The target, a DUF2294 family protein from Thermoleophilia (possibly one domain of it): MTRELERIQGGELLAAISNAMVRLRKEHAGKGPTEAKTYWAGDDMLIVLMGGGYTAAEETLYQEGRGDTVRHSRQAFQDVLEGRMREIIGDMTRREVVAFMSASHQSPDLALEVFVLAPTESDSPTTARDQTSPEG

The starting binder, a nanobody: QVQLVESGGGLVQAGGSLRLSCGASGTDFRILGAGWYRQASGKQRELVASIGYDGATKYADSVKGRFTISRDNAKNTVYLQMNSLKPEDTAVYYCKALLSDEDTIDFYWGQGTQVTVSS

Modelled complex:
């Protein structure tokens, strides 16, 4: 199969991850991002970019020149949710999340979440390393 | 109110087979990932098998080659096929799943189903 077909078939997981991150934000902040997209970077890194998620309170602070307050609040919120985000990613991918990094940008309103995953070779080796039958 | 509902447990002779099922109540919730855990009397709960959104699986070493986890997204259901059962497989089996609707996302546990393997 072509690389384009493989990208299309892999897109369901990426879309599901985007939706899960939006749902998590909506559940905890009352409003979720209006845009979200998830990318593979190589085989072992997921990048989630979200936008359009300012609450009314955040928008007011931004409009009044208090964008630094919004940035610090956004960073603190991402730090609080790190554990939940790592659990969701681990569950959906069945891969270990070895690192999480986050950032936010003001004007445009963007939030970035990066998940570094352990390599997959430890999950289902095709070699006879295990004394039992190959995983089926 | 969403609930995970397990079925398929029971009493079976060693060497026999059982198939456990786990589904979410309500059609608005989707299983994003799931796992089966078990807890034998007097022991800690342990992961048996898990399955991700795209079907990637993991198994405890003690069940590899005997148990198979699978999912049917159309039925929103996760299965554990247990073959070549041994007395040490006797435990309460719990389903744990990541569930989401349009507004929420969280992990839920089922109530558990007893599996008893007689020698």
């Amino acid at each position: 199969m072509t690389r384009e077909l493989e990208r299309i078939q892999g897109g369901e997981l990426l879309a599901a991850i985007s939706n899960a991150m939006v749902r998590l934000r909506k559940e905890h902040a009352g409003k979720g991002p209006t845009e979200a997209k998830t990318y593979w970077a190589g085989d072992d890194m997921l990048i989630v970019l979200m936008g359009g998620g300012y609450t009314a309170a955040e928008e007011t602070l931004y409009q009044e020149g208090r964008g630094d307050t919004v940035r610090h609040s956004r960073q603190a919120f991402q730090d609080v949710l790190e554990g939940r985000m790592r659990e969701i990613i681990g569950d959906m991918t069945r891969r270990e999340v070895v690192a999480f990094m986050s950032a936010s940008h003001q004007s445009p309103d963007l939030a970035l979440e990066v998940f570094v995953l352990a390599p997959t070779e430890s999950d289902s080796p095709t070699t006879a390393r295990d004394q039992t039958s190959p995983e089926g | 109110q969403v609930q995970l509902v397990e079925s398929g447990g029971g009493l079976v002779q060693a060497g026999g087979s059982l198939r456990l099922s786990c589904g979410a109540s309500g059609t608005d919730f989707r299983i994003l990932g799931a796992g089966w855990y078990r807890q034998a009397s007097g022991k800690q709960r342990e992961l048996v098998a898990s399955i991700g959104y795209d079907g990637a699986t993991k198994y405890a070493d003690s069940v590899k080659g005997r148990f198979t986890i699978s999912r049917d997204n159309a039925k929103n259901t996760v299965y554990l096929q247990m073959n070549s059962l041994k007395p040490e497989d006797t435990a309460v089996y719990y389903c744990k799943a990541l569930l989401s609707d349009e507004d929420t996302i969280d992990f839920y546990w089922g109530q558990g189903t007893q599996v008893t393997v007689s020698s």

The site is mostly helical. One stretch of the target runs from Glu12 to Glu27, and another from Arg84 to a loop residue, Arg94. Hydrophobic side chains such as Leu24, Ile88 and Met92 sit among charged ones. Residues are numbered sequentially along each chain, not by an antibody scheme.

Every structure and outcome here is computed rather than measured. Each design is compared with the reference, the best one so far.

Would histidine in place of the binder's Tyr53, with tryptophan in place of Phe107, change binding?

Prediction: Yes, it is far weaker, with no reliable pose. In the reference, Tyr53 of CDR2 rests against the target's Glu12, Leu13, Ala16 and Met92, while Phe107 of CDR3 lies on Glu87 and Asp91. Histidine may cover too little surface, or tryptophan may crowd its spot.

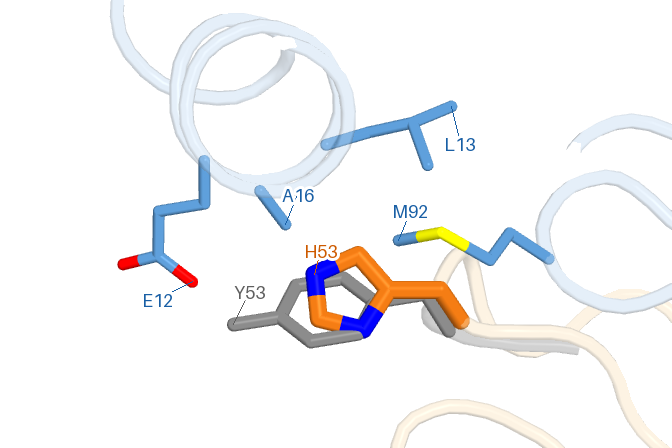
His53 and its target neighbours Glu12, Leu13, Ala16 and Met92, overlaid on the reference pose, with old side chains gray, new ones orange and target residues blue. In every panel, a dashed line is a polar contact in that particular model; the text counts only contacts that most of the models share.

Would you keep a design with histidine in place of the binder's Ala34 and asparagine in place of Tyr59?

Prediction: Drop it; binding suffers badly. Ala34 of CDR1 only grazes the target's Asp91, and Tyr59 of CDR2 has no consistent contact. Such sparse contacts don't explain why the design finds no clear placement.

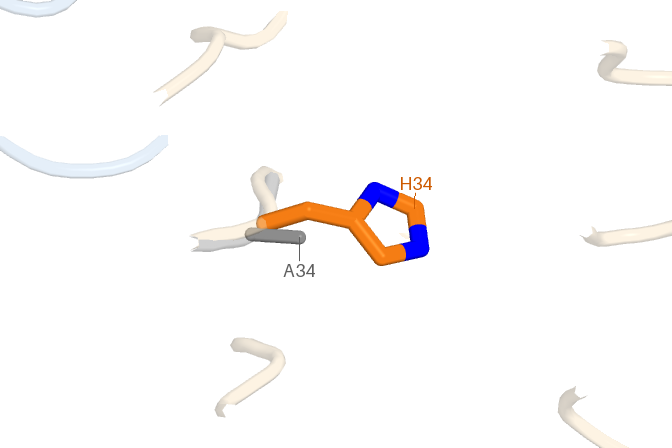
Histidine in place of Ala34, overlaid on the reference pose.

How do isoleucine in place of the binder's Ser100 and asparagine in place of Asp101 look for binding?

Prediction: Promising; binding improves. In CDR3, Ser100 hardly reaches the target's Arg23, but isoleucine packs against it, plausibly using arginine's hydrocarbon stem. Asn101 retains the backbone hydrogen bond to Arg23. Either mutation could be responsible, and both join the reference.

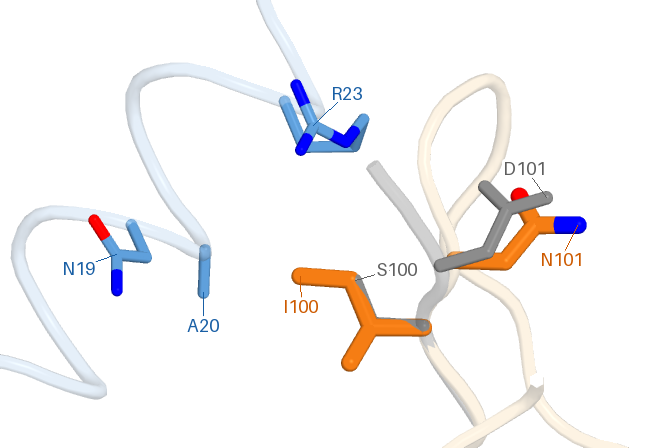
Ile100 and Asn101 beside the target's Asn19, Ala20 and Arg23.

Would glutamate in place of the binder's Asp103, with tyrosine in place of Ile105, alter binding?

Prediction: Yes, it weakens greatly, and the pose becomes uncertain. Asp103 only skims the target's Arg23 and Glu27, whereas Ile105, also in CDR3, nestles among Ala20, Arg23, Leu24 and Ile88. A tyrosine ring may not fit there, though the pairing leaves the cause open.

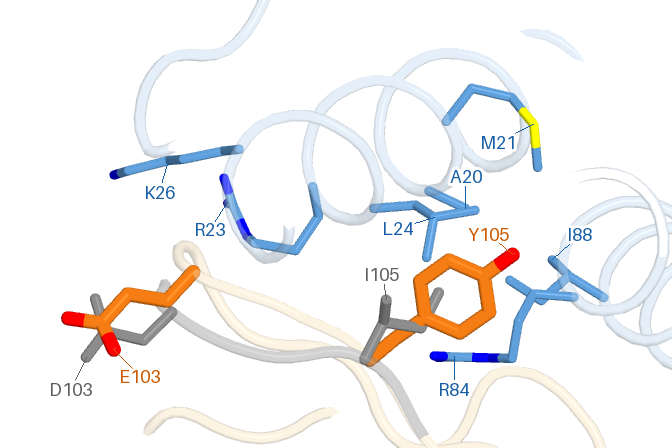
Tyr105 and Glu103 overlaid on the reference pose, near the target's Arg23, Leu24, Lys26 and Ile88.

Keep or drop serine in place of the binder's Leu32?

Prediction: Drop it; binding falls sharply, leaving no dependable pose. Leu32 of CDR1 leans on the target's Met92, one oily side chain against another. Small, polar serine probably cannot replace that contact.

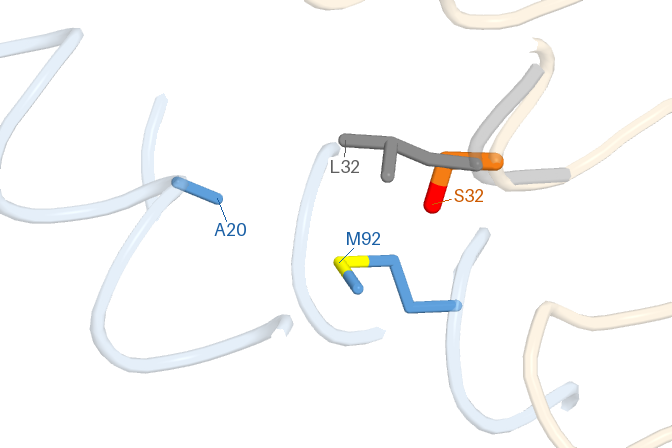
Ser32 overlaid on the reference pose, near the target's Ala20 and Met92.

How does glycine in place of the binder's Ser50 look?

Prediction: Promising, with stronger binding. Ser50 of CDR2 packs and hydrogen-bonds with the target's Arg94, which glycine scarcely touches. The binder's Ala56 also stops packing there, but Ala34 gains a backbone hydrogen bond to Arg94. Removing the side chain may let the arginine settle more favorably. Gly50 carries forward.

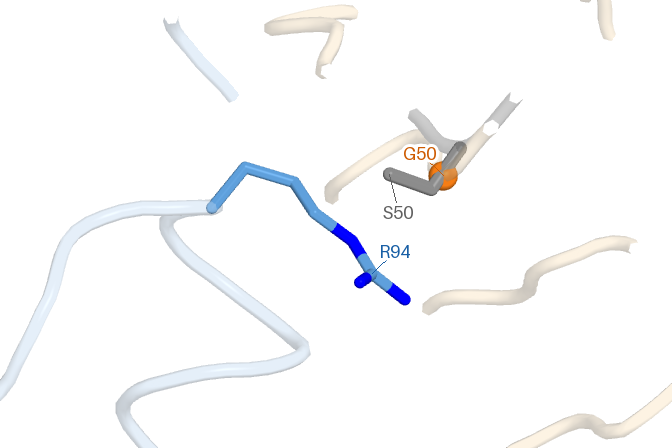
Glycine in place of Ser50, beside the target's Arg94.

Would alanine in place of the binder's Gly52 make a difference?

Prediction: Yes, binding is much weaker. Gly52 of CDR2 brushes the target's Asp91, Met92 and Arg94, while alanine presses on Thr93 and Arg94. More contact need not help: the methyl group may obstruct a close approach, or the backbone may need glycine's flexibility.

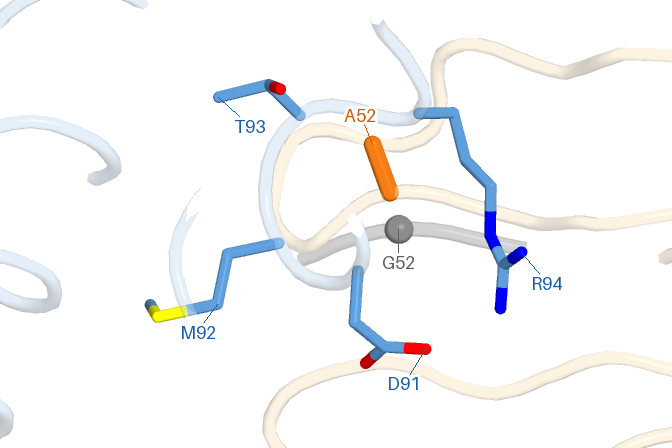
Ala52 beside the target's Asp91, Met92, Thr93 and Arg94.

Would you keep histidine in place of the binder's Asp103 together with asparagine in place of Ile105?

Prediction: Drop them; binding suffers heavily, and no convincing pose emerges. Asp103 forms a salt bridge with the target's Lys26 in the current reference. Histidine gives up that negative charge, and asparagine offers a polar amide to the hydrophobic Leu24 and Ile88. Either could hurt.

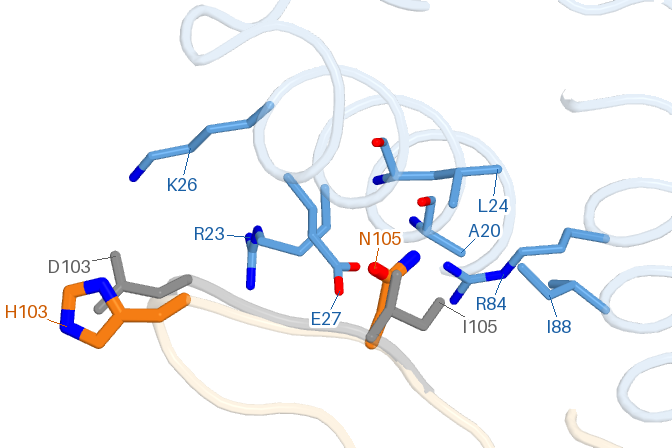
Asn105 and His103 overlaid on the reference pose, near the target's Leu24, Lys26 and Ile88.

What is the outlook for serine in place of both the binder's Ala56 and its Ile100?

Prediction: Poor; binding deteriorates. Position 56 in CDR2 stays at the fringe of the target's Thr93 and Arg94, while position 100 trades packing on Arg23 for a hydrogen bond. Packing seems the more valuable, although serine at 100 again comes with a second change.

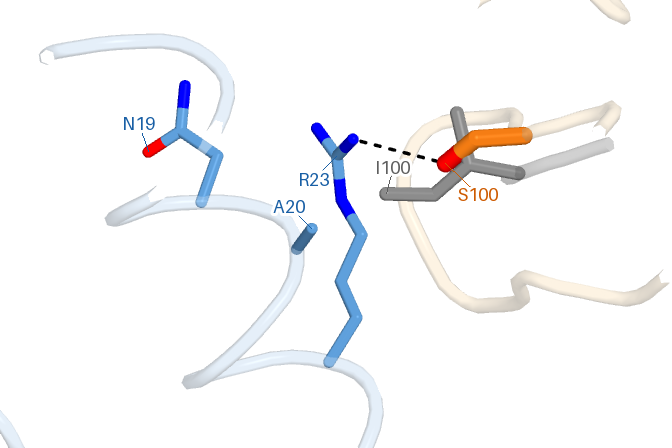
Serine in place of Ile100, beside the target's Asn19, Ala20 and Arg23.

Would leucine in place of the binder's Gly33, with histidine in place of Tyr53, shift binding?

Prediction: Yes, it is far weaker, and the placement is unresolved. Gly33 of CDR1 lies lightly against the target's Asp91, where leucine might not fit. Histidine again removes the tyrosine that spans Glu12, Leu13, Ala16 and Met92, making it a suspect, though it is never tested alone.

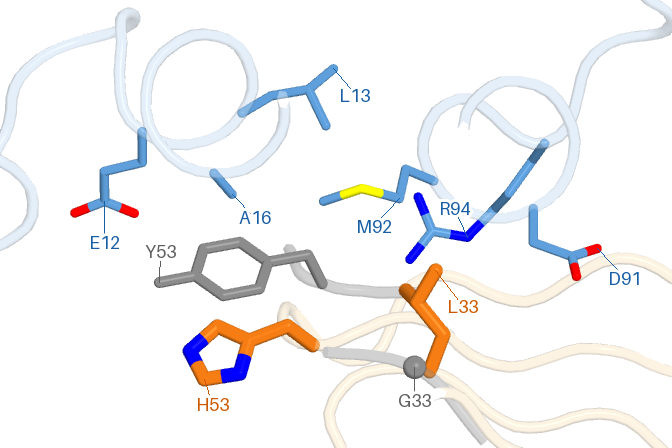
His53 and Leu33 with the target's Glu12, Leu13, Ala16, Asp91, Met92 and Arg94.

Keep or drop aspartate in place of the binder's Leu32, paired with glycine in place of Glu102?

Prediction: Drop them; binding suffers severely, with no trustworthy pose. Aspartate brings a charge to the hydrophobic contact with the target's Met92. Glycine could preserve Glu102's backbone hydrogen bond to Arg23, but might loosen CDR3. The earlier serine result suggests that losing Leu32 is damaging enough.

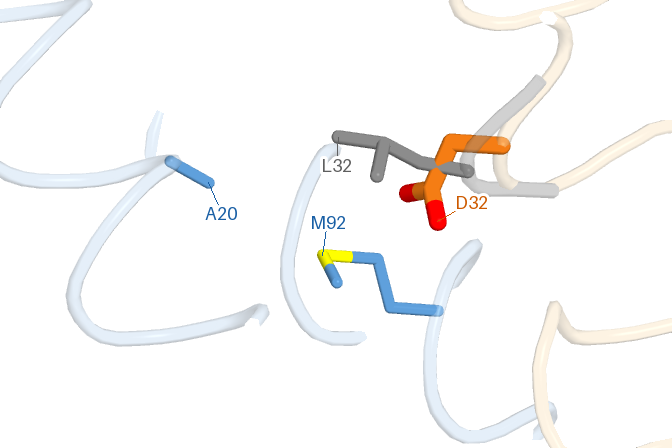
Asp32 overlaid on the reference pose, near the target's Ala20 and Met92.

How does glutamate in place of the binder's Ile105 look?

Prediction: Very poor; binding drops steeply and the pose is in doubt. This mutation isolates position 105, which packs among the target's Ala20, Arg23, Leu24 and Ile88. Burying a charge there is probably costly. Together with the tyrosine and asparagine designs, it suggests a need for a compact hydrophobic side chain.

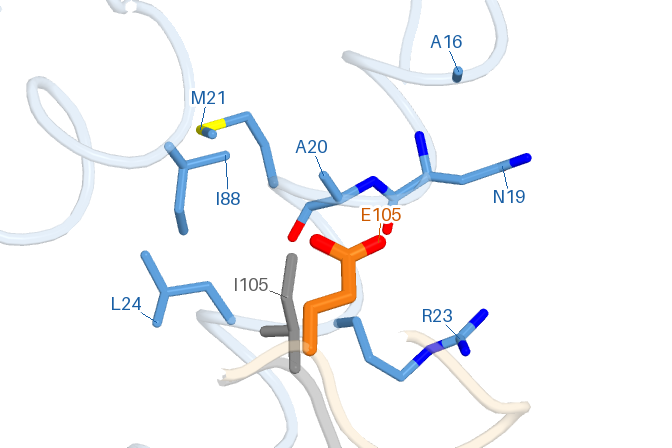
Glu105 overlaid on the reference pose, among the target's Ala20, Arg23, Leu24 and Ile88.

Would arginine in place of both the binder's Leu32 and its Lys96 affect binding?

Prediction: Yes, it is much weaker, without a credible pose. Lys96 of CDR3 forms a salt bridge with the target's Glu87, which arginine could in principle maintain. The likelier culprit is position 32, where another polar residue replaces the leucine facing Met92.

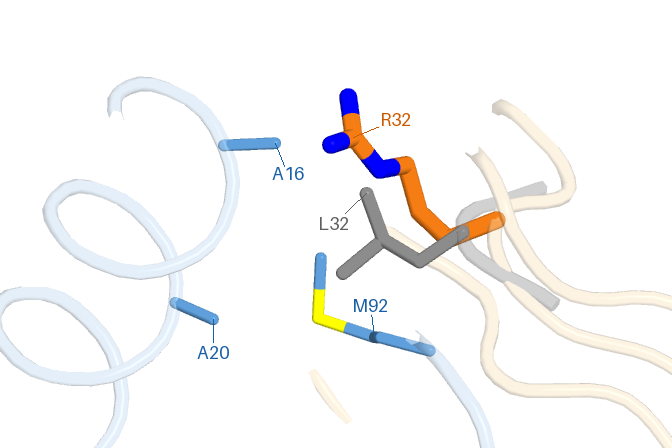
Arg32 overlaid on the reference pose, near the target's Ala16, Ala20 and Met92.

Would you keep glutamine in place of the binder's Ala34 and asparagine in place of Asp106?

Prediction: Keep them; binding improves. Gln34 preserves the backbone hydrogen bond to the target's Arg94. In CDR3, Asp106 pairs with the target's Arg84 but also sits near the negative Glu27; neutral asparagine sheds both the attraction and the repulsion. The binder's Lys96 gains a salt bridge to Asp91. Relieved repulsion may help, but neither mutation is isolated. Both enter the reference.

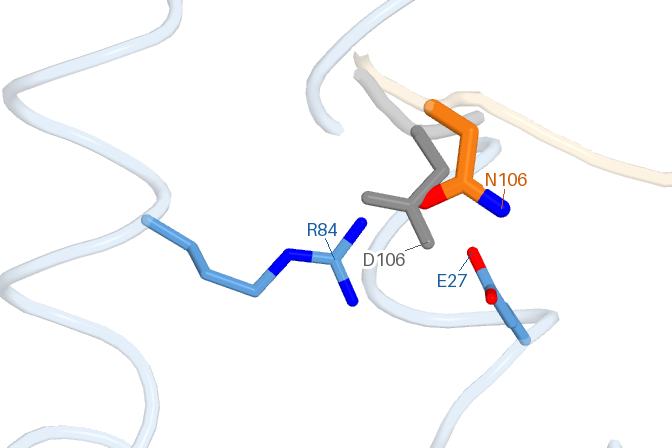
Asparagine in place of Asp106, beside the target's Glu27 and Arg84.

How does valine in place of the binder's Thr104 look?

Prediction: Poor; binding declines. Thr104 of CDR3 only edges up to the target's Arg23 and Glu27, and valine just to Glu27. The binder's Asp103 gains a salt bridge to Arg23, but Asn101 and Glu102 lose their backbone hydrogen bonds to it. Threonine's hydroxyl may help shape the loop.

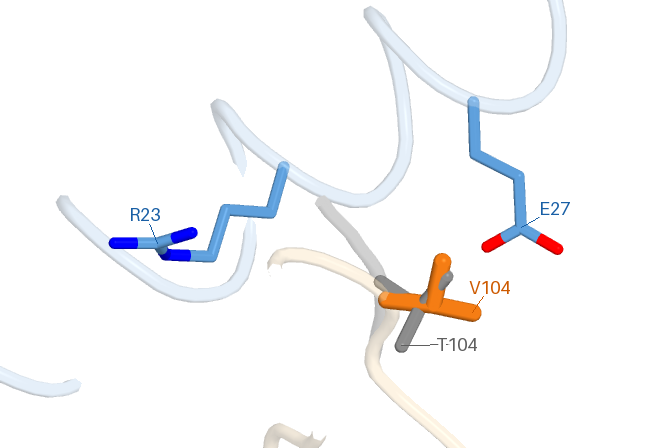
Valine in place of Thr104, near the target's Arg23 and Glu27.

The best design overall carries Gln34, Gly50, Ile100, Asn101 and Asn106. It has a confidently modelled interface and is predicted to bind far better than the start.

Its sequence: QVQLVESGGGLVQAGGSLRLSCGASGTDFRILGQGWYRQASGKQRELVAGIGYDGATKYADSVKGRFTISRDNAKNTVYLQMNSLKPEDTAVYYCKALLINEDTINFYWGQGTQVTVSS

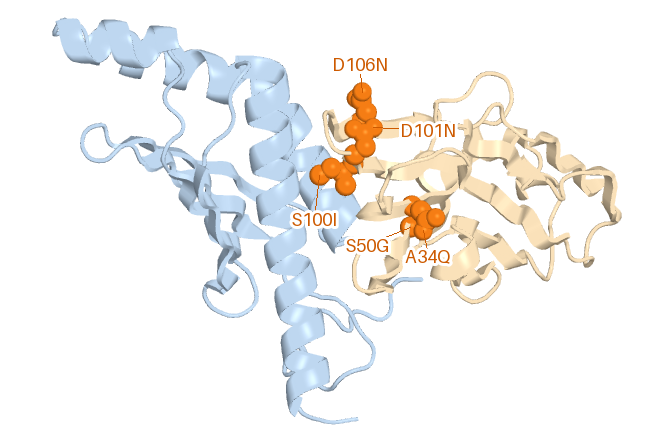
The final complex, with the target pale blue, the binder pale orange and the changed side chains as orange spheres.

So what does this target want? The predictions favor a hydrophobic core: the binder's Leu32 on the target's Met92, and Ile105 among Ala20, Arg23, Leu24 and Ile88. Leu98 and the aromatic Tyr53 and Phe107 extend that packing, although their individual contributions are untested.

Around the core, they favor room near the target's Arg94, with glycine at binder positions 50 and 52. The target's Arg23 seems to suit packing from Ile100 and backbone hydrogen bonds from positions 101 and 102, with Thr104 retained nearby. The binder's positive Lys96 complements the target's Glu87 and Asp91, and a neutral residue at 106 may sit better beside Glu27.

The models argue against polar or charged side chains at binder positions 32 and 105, and against even a methyl group at 52. They also caution against judging a mutation by a new salt bridge or hydrogen bond without checking what it displaces.